# Mutating an antibody Fv against a RelE/ParE family toxin

The starting design is an antibody Fv that sits mainly against the helices of its target, a type II toxin-antitoxin system RelE/ParE family toxin from Chitinophagaceae. All structures and binding effects here are computed rather than measured, and may be mistaken.

Target sequence: MASKPKEIIVSPLAAKDLDELYHYLQSEFEQIAVEKFNKKWISFLAVIATHPRLFPILNKQKNLRKYAIHPKTLIVYKPSVRAIEIVTVFNNRQNPKNLKLLISRKK

Starting design: VH: EVKLDETGGGLVQPGRPMKLSCVASGFTFSDYWMNWVRQSPEKGLEWVAQIRSKKNNYETYYSDSVKGRFTISRDDSKSSVYLQMNNLRAEDMGIYYCTSRKNGLDYWGQGTLVTVSA VL: DVVMTQTPLSLPVSLGDQASISCRSSQSSVKLYLSGFLHWYLQKPGQSPKLLIYKTSKRASGVPDRFSGSGSGTDFTLKISRVEAEDLGVYFCSQTLIHPYTFGGGTKLEIK

Numbering is sequential along each chain. Antibody residues are marked heavy or light, and unmarked residues are the target's.

Heavy Trp33 in CDR-H1 lies against Gln31, Ile32 and Glu35, heavy Arg52 in CDR-H2 forms a salt bridge with Glu35, and heavy Arg101 in CDR-H3 meets Gln31. In CDR-L1, light Val30 and light Leu32 contact Ile42, while light Lys31 touches Val10 and makes a backbone hydrogen bond to Trp41. Light Tyr33 rests on Tyr22, and light Phe37 covers Gln26, Gln31 and Val34. Light Leu97 in CDR-L3 lies against Asn38.

Each design is made from and compared with the baseline, the best design so far.

## Light L32E

The predicted effect of light L32E on affinity is strongly detrimental. Light Leu32 makes a hydrophobic contact with Ile42, whereas the glutamate variant cannot be placed reliably on the target. A charge probably suits this nonpolar spot poorly.

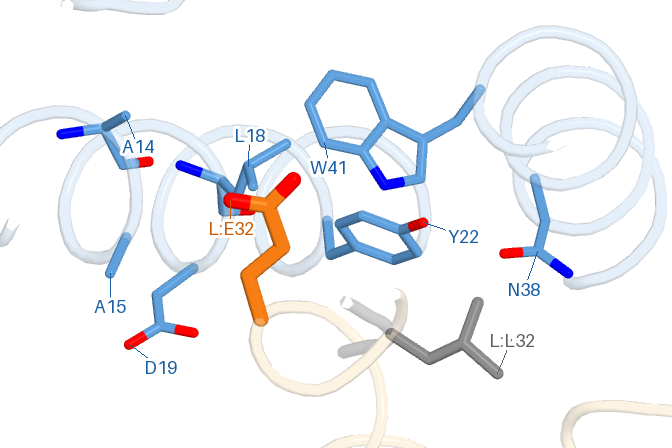
Light L32E overlaid on the baseline pose near Asn38 and Trp41, with the old side chain gray, the new one orange and target residues blue. The close-ups each come from a single predicted structure, whose polar contacts are dashed; the text counts only contacts that most of the models share.

## Heavy R52F

The heavy R52F variant's predicted affinity sinks below the baseline. Phenylalanine cannot reproduce the arginine's salt bridge with Glu35. No dependable pose emerges, but the missing charge pair is a likely cause.

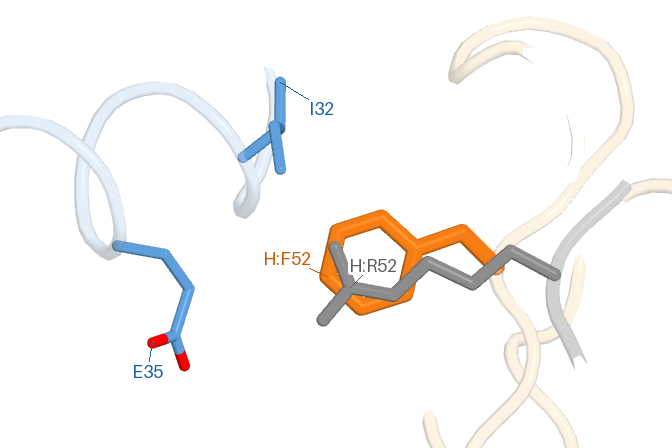
Heavy R52F beside Ile32 and Glu35.

## Heavy R52Y + light Y33N

Heavy R52Y + light Y33N gives a predicted loss of affinity. It removes both the positive charge facing Glu35 and the aromatic ring resting on Tyr22. The new contacts are uncertain, and this design cannot separate the two effects.

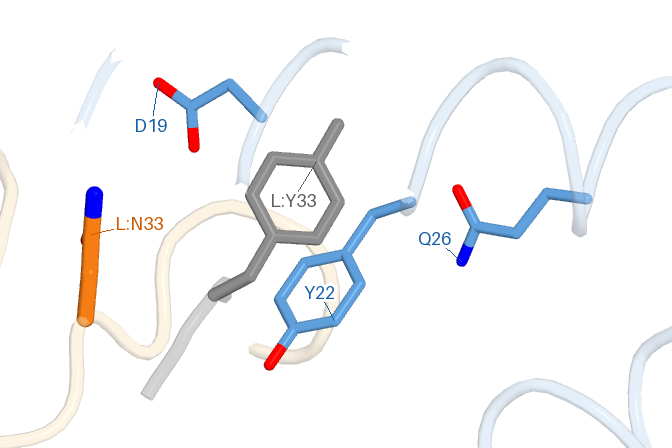
Light Y33N with Asp19, Tyr22 and Gln26.

## Heavy N56Y + light Y33L

With heavy N56Y + light Y33L, the antibody's modelled hold on the target is much weaker. Heavy Asn56 in CDR-H2, which only grazes Ile32, becomes a bulky ring, while the ring against Tyr22 becomes a smaller aliphatic group. The pose is unresolved, and either mutation could be responsible.

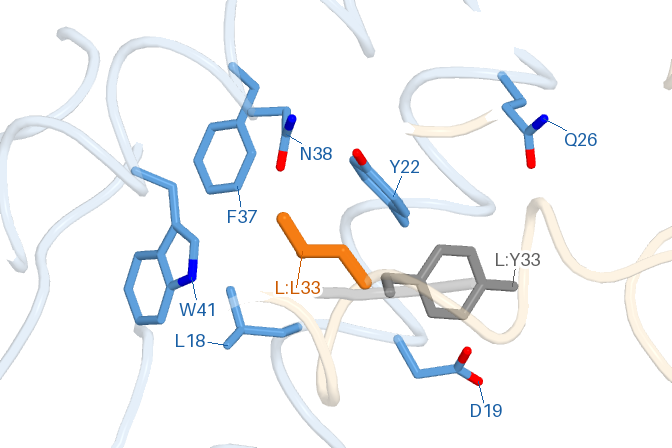
Light Y33L among Leu18, Asp19, Tyr22 and Trp41.

## Light F37L + L97Y

The expected effect of light F37L + L97Y on affinity is detrimental. Leucine offers less surface than phenylalanine to Gln26, Gln31 and Val34, and tyrosine adds bulk beside Asn38. Either could disturb the fit, though no trustworthy pose is available to show it.

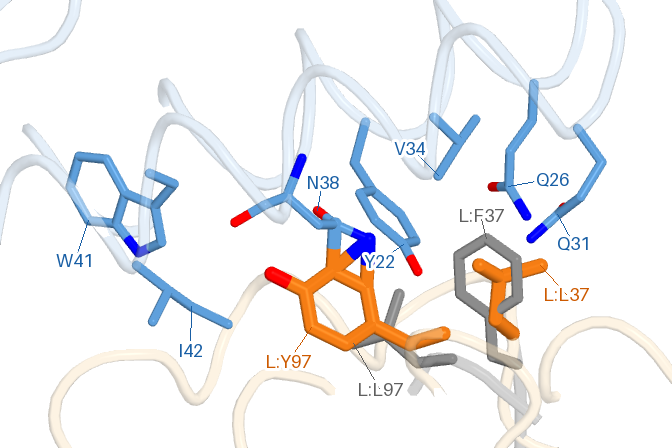
Light F37L + L97Y with Gln26, Gln31, Val34 and Asn38.

## Light Y33D

The light Y33D variant's computed affinity falls far below the baseline, and its placement is uncertain. Aspartate gives up the ring that contacts Tyr22 and brings a negative charge near Asp19. Lost packing and repulsion plausibly both contribute.

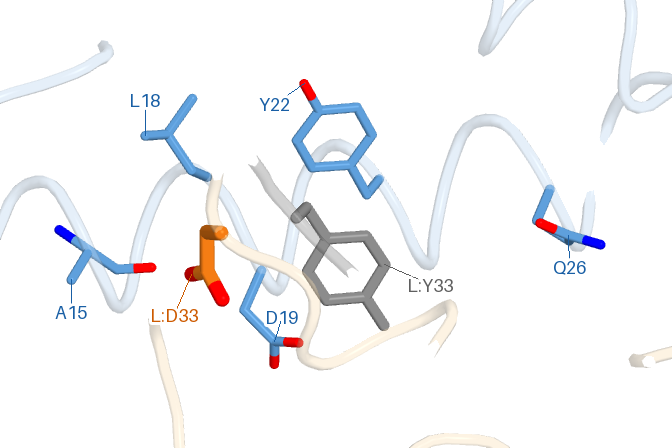
Light Y33D near Asp19 and Tyr22.

## Heavy R52Y

Heavy R52Y alone yields a predicted affinity loss, with no reliable pose. Tyrosine, like phenylalanine, is uncharged, and its hydroxyl apparently cannot substitute for the salt bridge to Glu35. This mutation could account for the earlier paired loss, leaving the effect of light Y33N unknown.

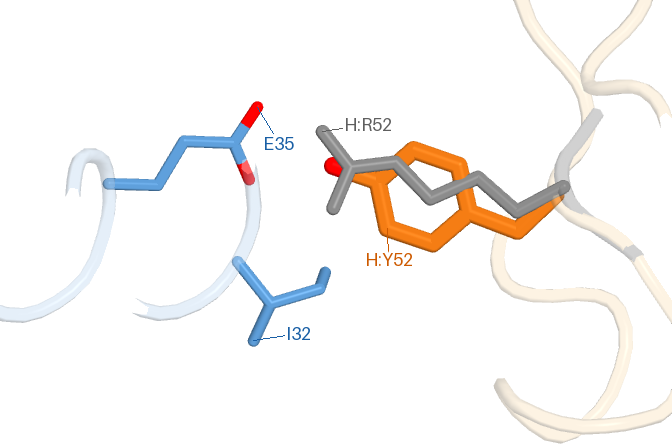
Heavy R52Y overlaid on the baseline pose beside Ile32 and Glu35.

## Heavy N56V

In the heavy N56V variant, the predicted grip on the target is about the same. Valine settles against Ile32, which asparagine only brushes. This small hydrophobic contact seems to add little, and the starting design remains the baseline.

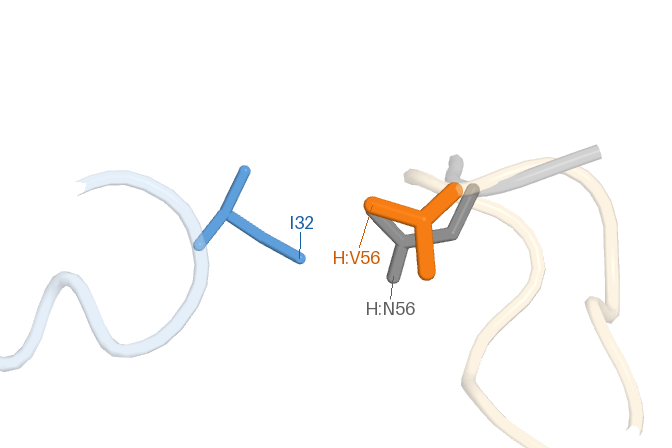
Heavy N56V next to Ile32.

## Light L97M

Little or no effect on affinity is expected from light L97M. Leucine contacts Asn38, while the longer, more flexible methionine reaches Tyr22 instead. The exchange appears roughly even, and it is not kept.

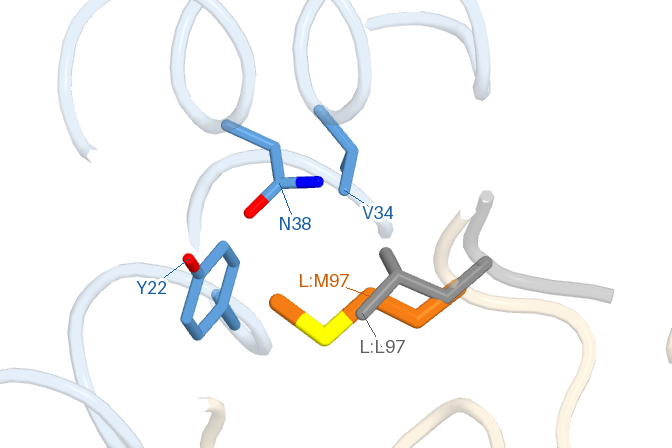
Light L97M with Tyr22, Val34 and Asn38.

## Light Y33R

The light Y33R variant's predicted affinity rises above the baseline. Tyrosine rests on Tyr22 alone, whereas arginine also runs along Ala15, Leu18 and Asp19 and forms a salt bridge with Asp19. Light Leu97 gains contact with Tyr22 as well.

Arginine probably suits this helix because its long stem covers nonpolar surface while its charged tip pairs with the acid. That reading also fits the loss with aspartate. This design becomes the baseline.

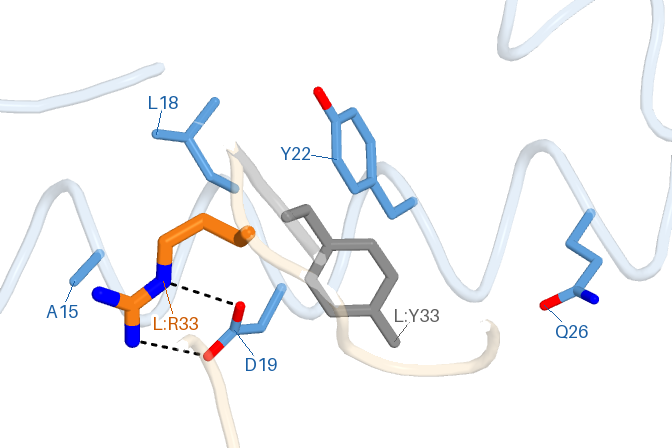
Light Y33R with Ala15, Leu18, Asp19 and Tyr22.

## Light K31E

Light K31E brings a predicted drop in affinity. In the current baseline, the lysine lies against Ile8, Val10 and Leu45, while glutamate only skims Asn38, Trp41, Ile42 and Leu45. Light Ser35 loses a hydrogen bond to Asp19 and light Leu97 leaves Tyr22, although heavy Asn56 gains contact with Ile32 and light Phe37 with Gln31. The shorter, acidic side chain probably covers this hydrophobic patch less well.

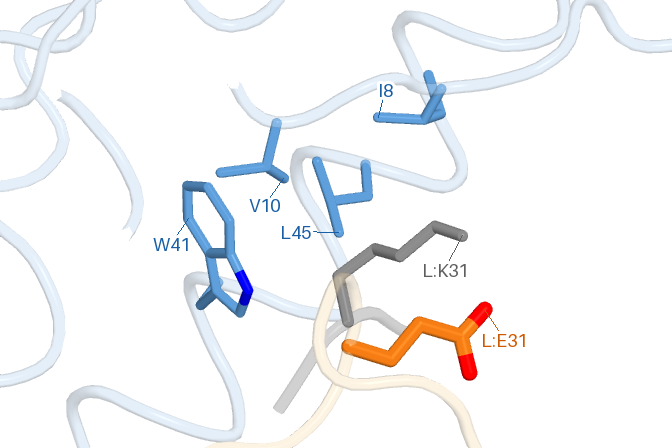
Light K31E with Ile8, Val10, Trp41 and Leu45.

## Light R33L

With light R33L, modelled binding is far weaker, and no credible pose is found. Leucine cannot form the salt bridge to Asp19 and is probably too short to span Ala15 to Tyr22. Hydrophobicity alone appears insufficient here.

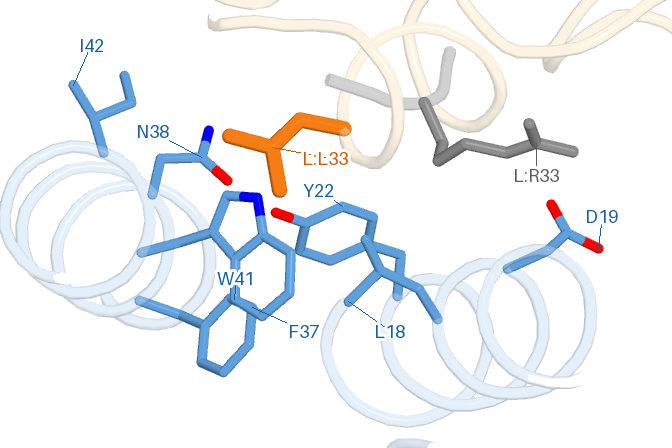
Light R33L near Leu18, Asp19 and Tyr22.

## Heavy L105F + light K31Y

The predicted effect of heavy L105F + light K31Y on affinity is beneficial. Heavy position 105 in CDR-H3 makes no lasting target contact with either side chain. Light Tyr31 rests on Leu45, while light Val30 leaves Ile42 and takes over the lysine's contacts with Ile8 and Val10. Light Phe37 gains contact with Gln31, but the links from light Ser35 to Asp19 and light Leu97 to Tyr22 are lost.

A ring may suit the hydrophobic patch, and heavy Phe105 may act indirectly, but neither mutation is tested alone. Both enter the baseline.

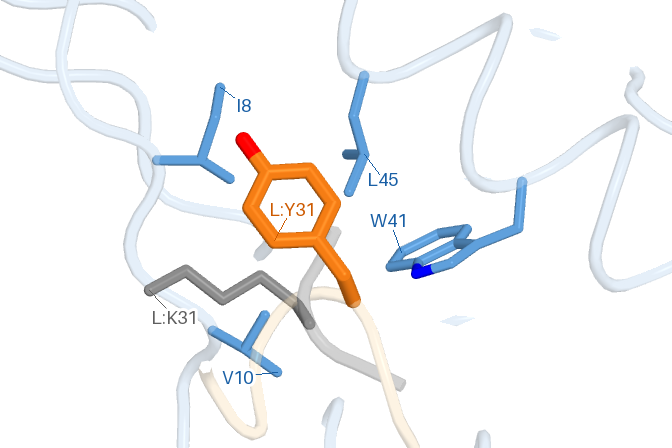
Light K31Y with Ile8, Val10, Trp41 and Leu45.

## Light L97I

The light L97I variant's computed affinity exceeds the baseline. By this stage the leucine touches its surroundings only loosely, whereas isoleucine sits against Tyr22 and makes a backbone hydrogen bond to Asn38. Light Tyr31 gains packing and a backbone hydrogen bond with Trp41. In exchange, light Val30 loses its links to Ile8 and Trp41, and heavy Arg101 its hydrogen bond to Gln31.

Methionine also reaches Tyr22, without benefit in the starting design, so isoleucine's branching near the backbone may help by positioning the loop. The mutation is carried forward.

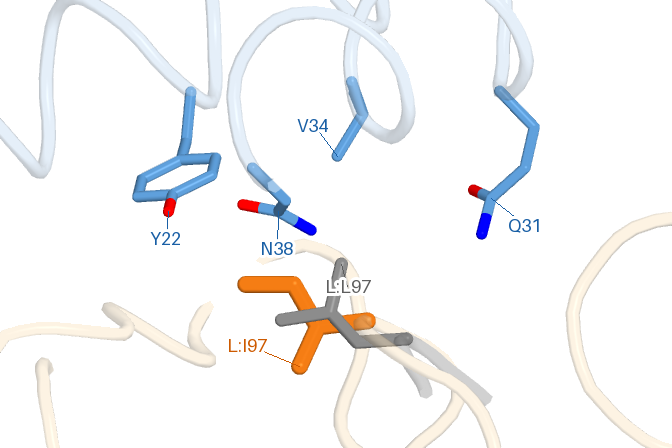
Light L97I with Tyr22, Gln31, Val34 and Asn38.

## Light R33L on the updated baseline

In this background, light R33L produces a large predicted affinity loss. The pose shifts, and leucine contacts Leu18 and the target's Phe37, giving up Ala15, Tyr22 and the Asp19 salt bridge. Light Tyr31 comes away from Trp41 and Leu45, and light Gly36 loses a backbone hydrogen bond to Gln26, although heavy Asn56 gains contact with Ile32. The arginine thus appears to anchor the surrounding loop.

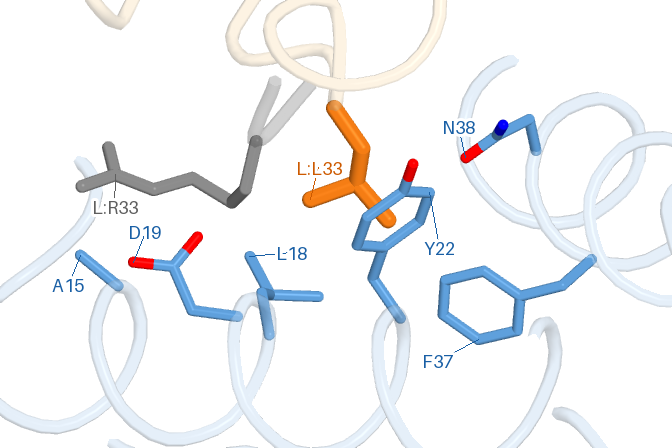
Light R33L with Leu18, Asp19, Tyr22 and the target's Phe37.

## Heavy N56R + light R33H

In the heavy N56R + light R33H variant, the expected hold on the target is much weaker. Heavy Arg56 lies against Ile32, which asparagine only grazes. Light His33 keeps the arginine's packing partners but replaces the Asp19 salt bridge with hydrogen bonding.

Elsewhere, heavy Trp33 leaves Gln31, light Tyr31 trades Leu45 for Val10, and light Ile97 loses its bond to Asn38. Light Leu32 gains contact with Ile42, and light Ser35 bonds to Asp19. Histidine's mostly neutral ring may explain the decline, but heavy Arg56 could also contribute.

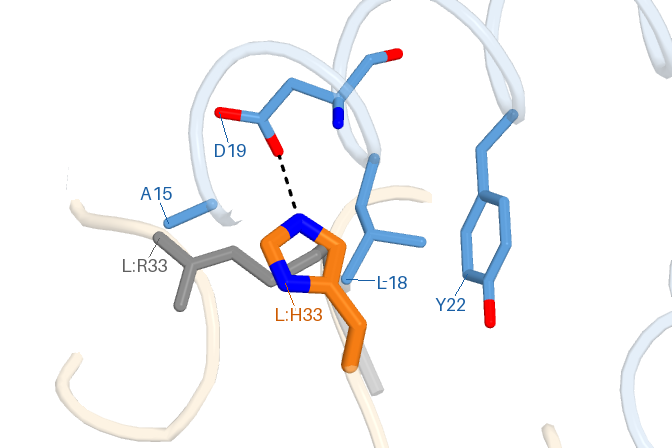
Light R33H with Ala15, Leu18, Asp19 and Tyr22.

## Final design

The best design carries heavy L105F and light K31Y + Y33R + L97I. It is predicted to bind far better than the start, with moderate confidence in the modelled interface.

Final sequence: VH: EVKLDETGGGLVQPGRPMKLSCVASGFTFSDYWMNWVRQSPEKGLEWVAQIRSKKNNYETYYSDSVKGRFTISRDDSKSSVYLQMNNLRAEDMGIYYCTSRKNGFDYWGQGTLVTVSA VL: DVVMTQTPLSLPVSLGDQASISCRSSQSSVYLRLSGFLHWYLQKPGQSPKLLIYKTSKRASGVPDRFSGSGSGTDFTLKISRVEAEDLGVYFCSQTIIHPYTFGGGTKLEIK

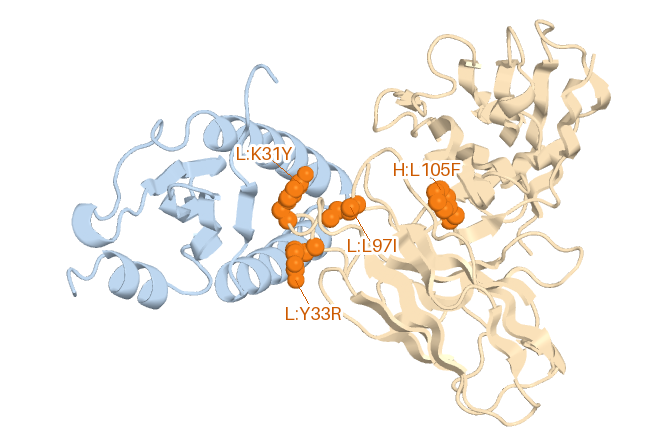
The final complex, with the target pale blue, the antibody pale orange and side chains that differ from the start as orange spheres.

## What the predictions favor against this target

The predictions favor positive charges facing the target's acids. Light Arg33 pairs with Asp19 while covering Ala15, Leu18 and Tyr22, and heavy Arg52 pairs with Glu35. Heavy Lys55 also bridges to Glu30 in the final model, though it is never varied.

Around these charges, the models favor aromatic and aliphatic packing: light Tyr31 on Trp41 and Leu45, light Ile97 on Tyr22, light Phe37 across Tyr22, Gln26, Gln31 and Val34, and heavy Trp33 on Gln31 and Ile32. Light Tyr31, Gly36, Thr96 and Ile97 add backbone hydrogen bonds. Heavy position 56 tolerates valine without a clear gain.

The predictions disfavor acidic side chains at light positions 31, 32 and 33, leucine at light position 33, and phenylalanine or tyrosine in place of heavy Arg52.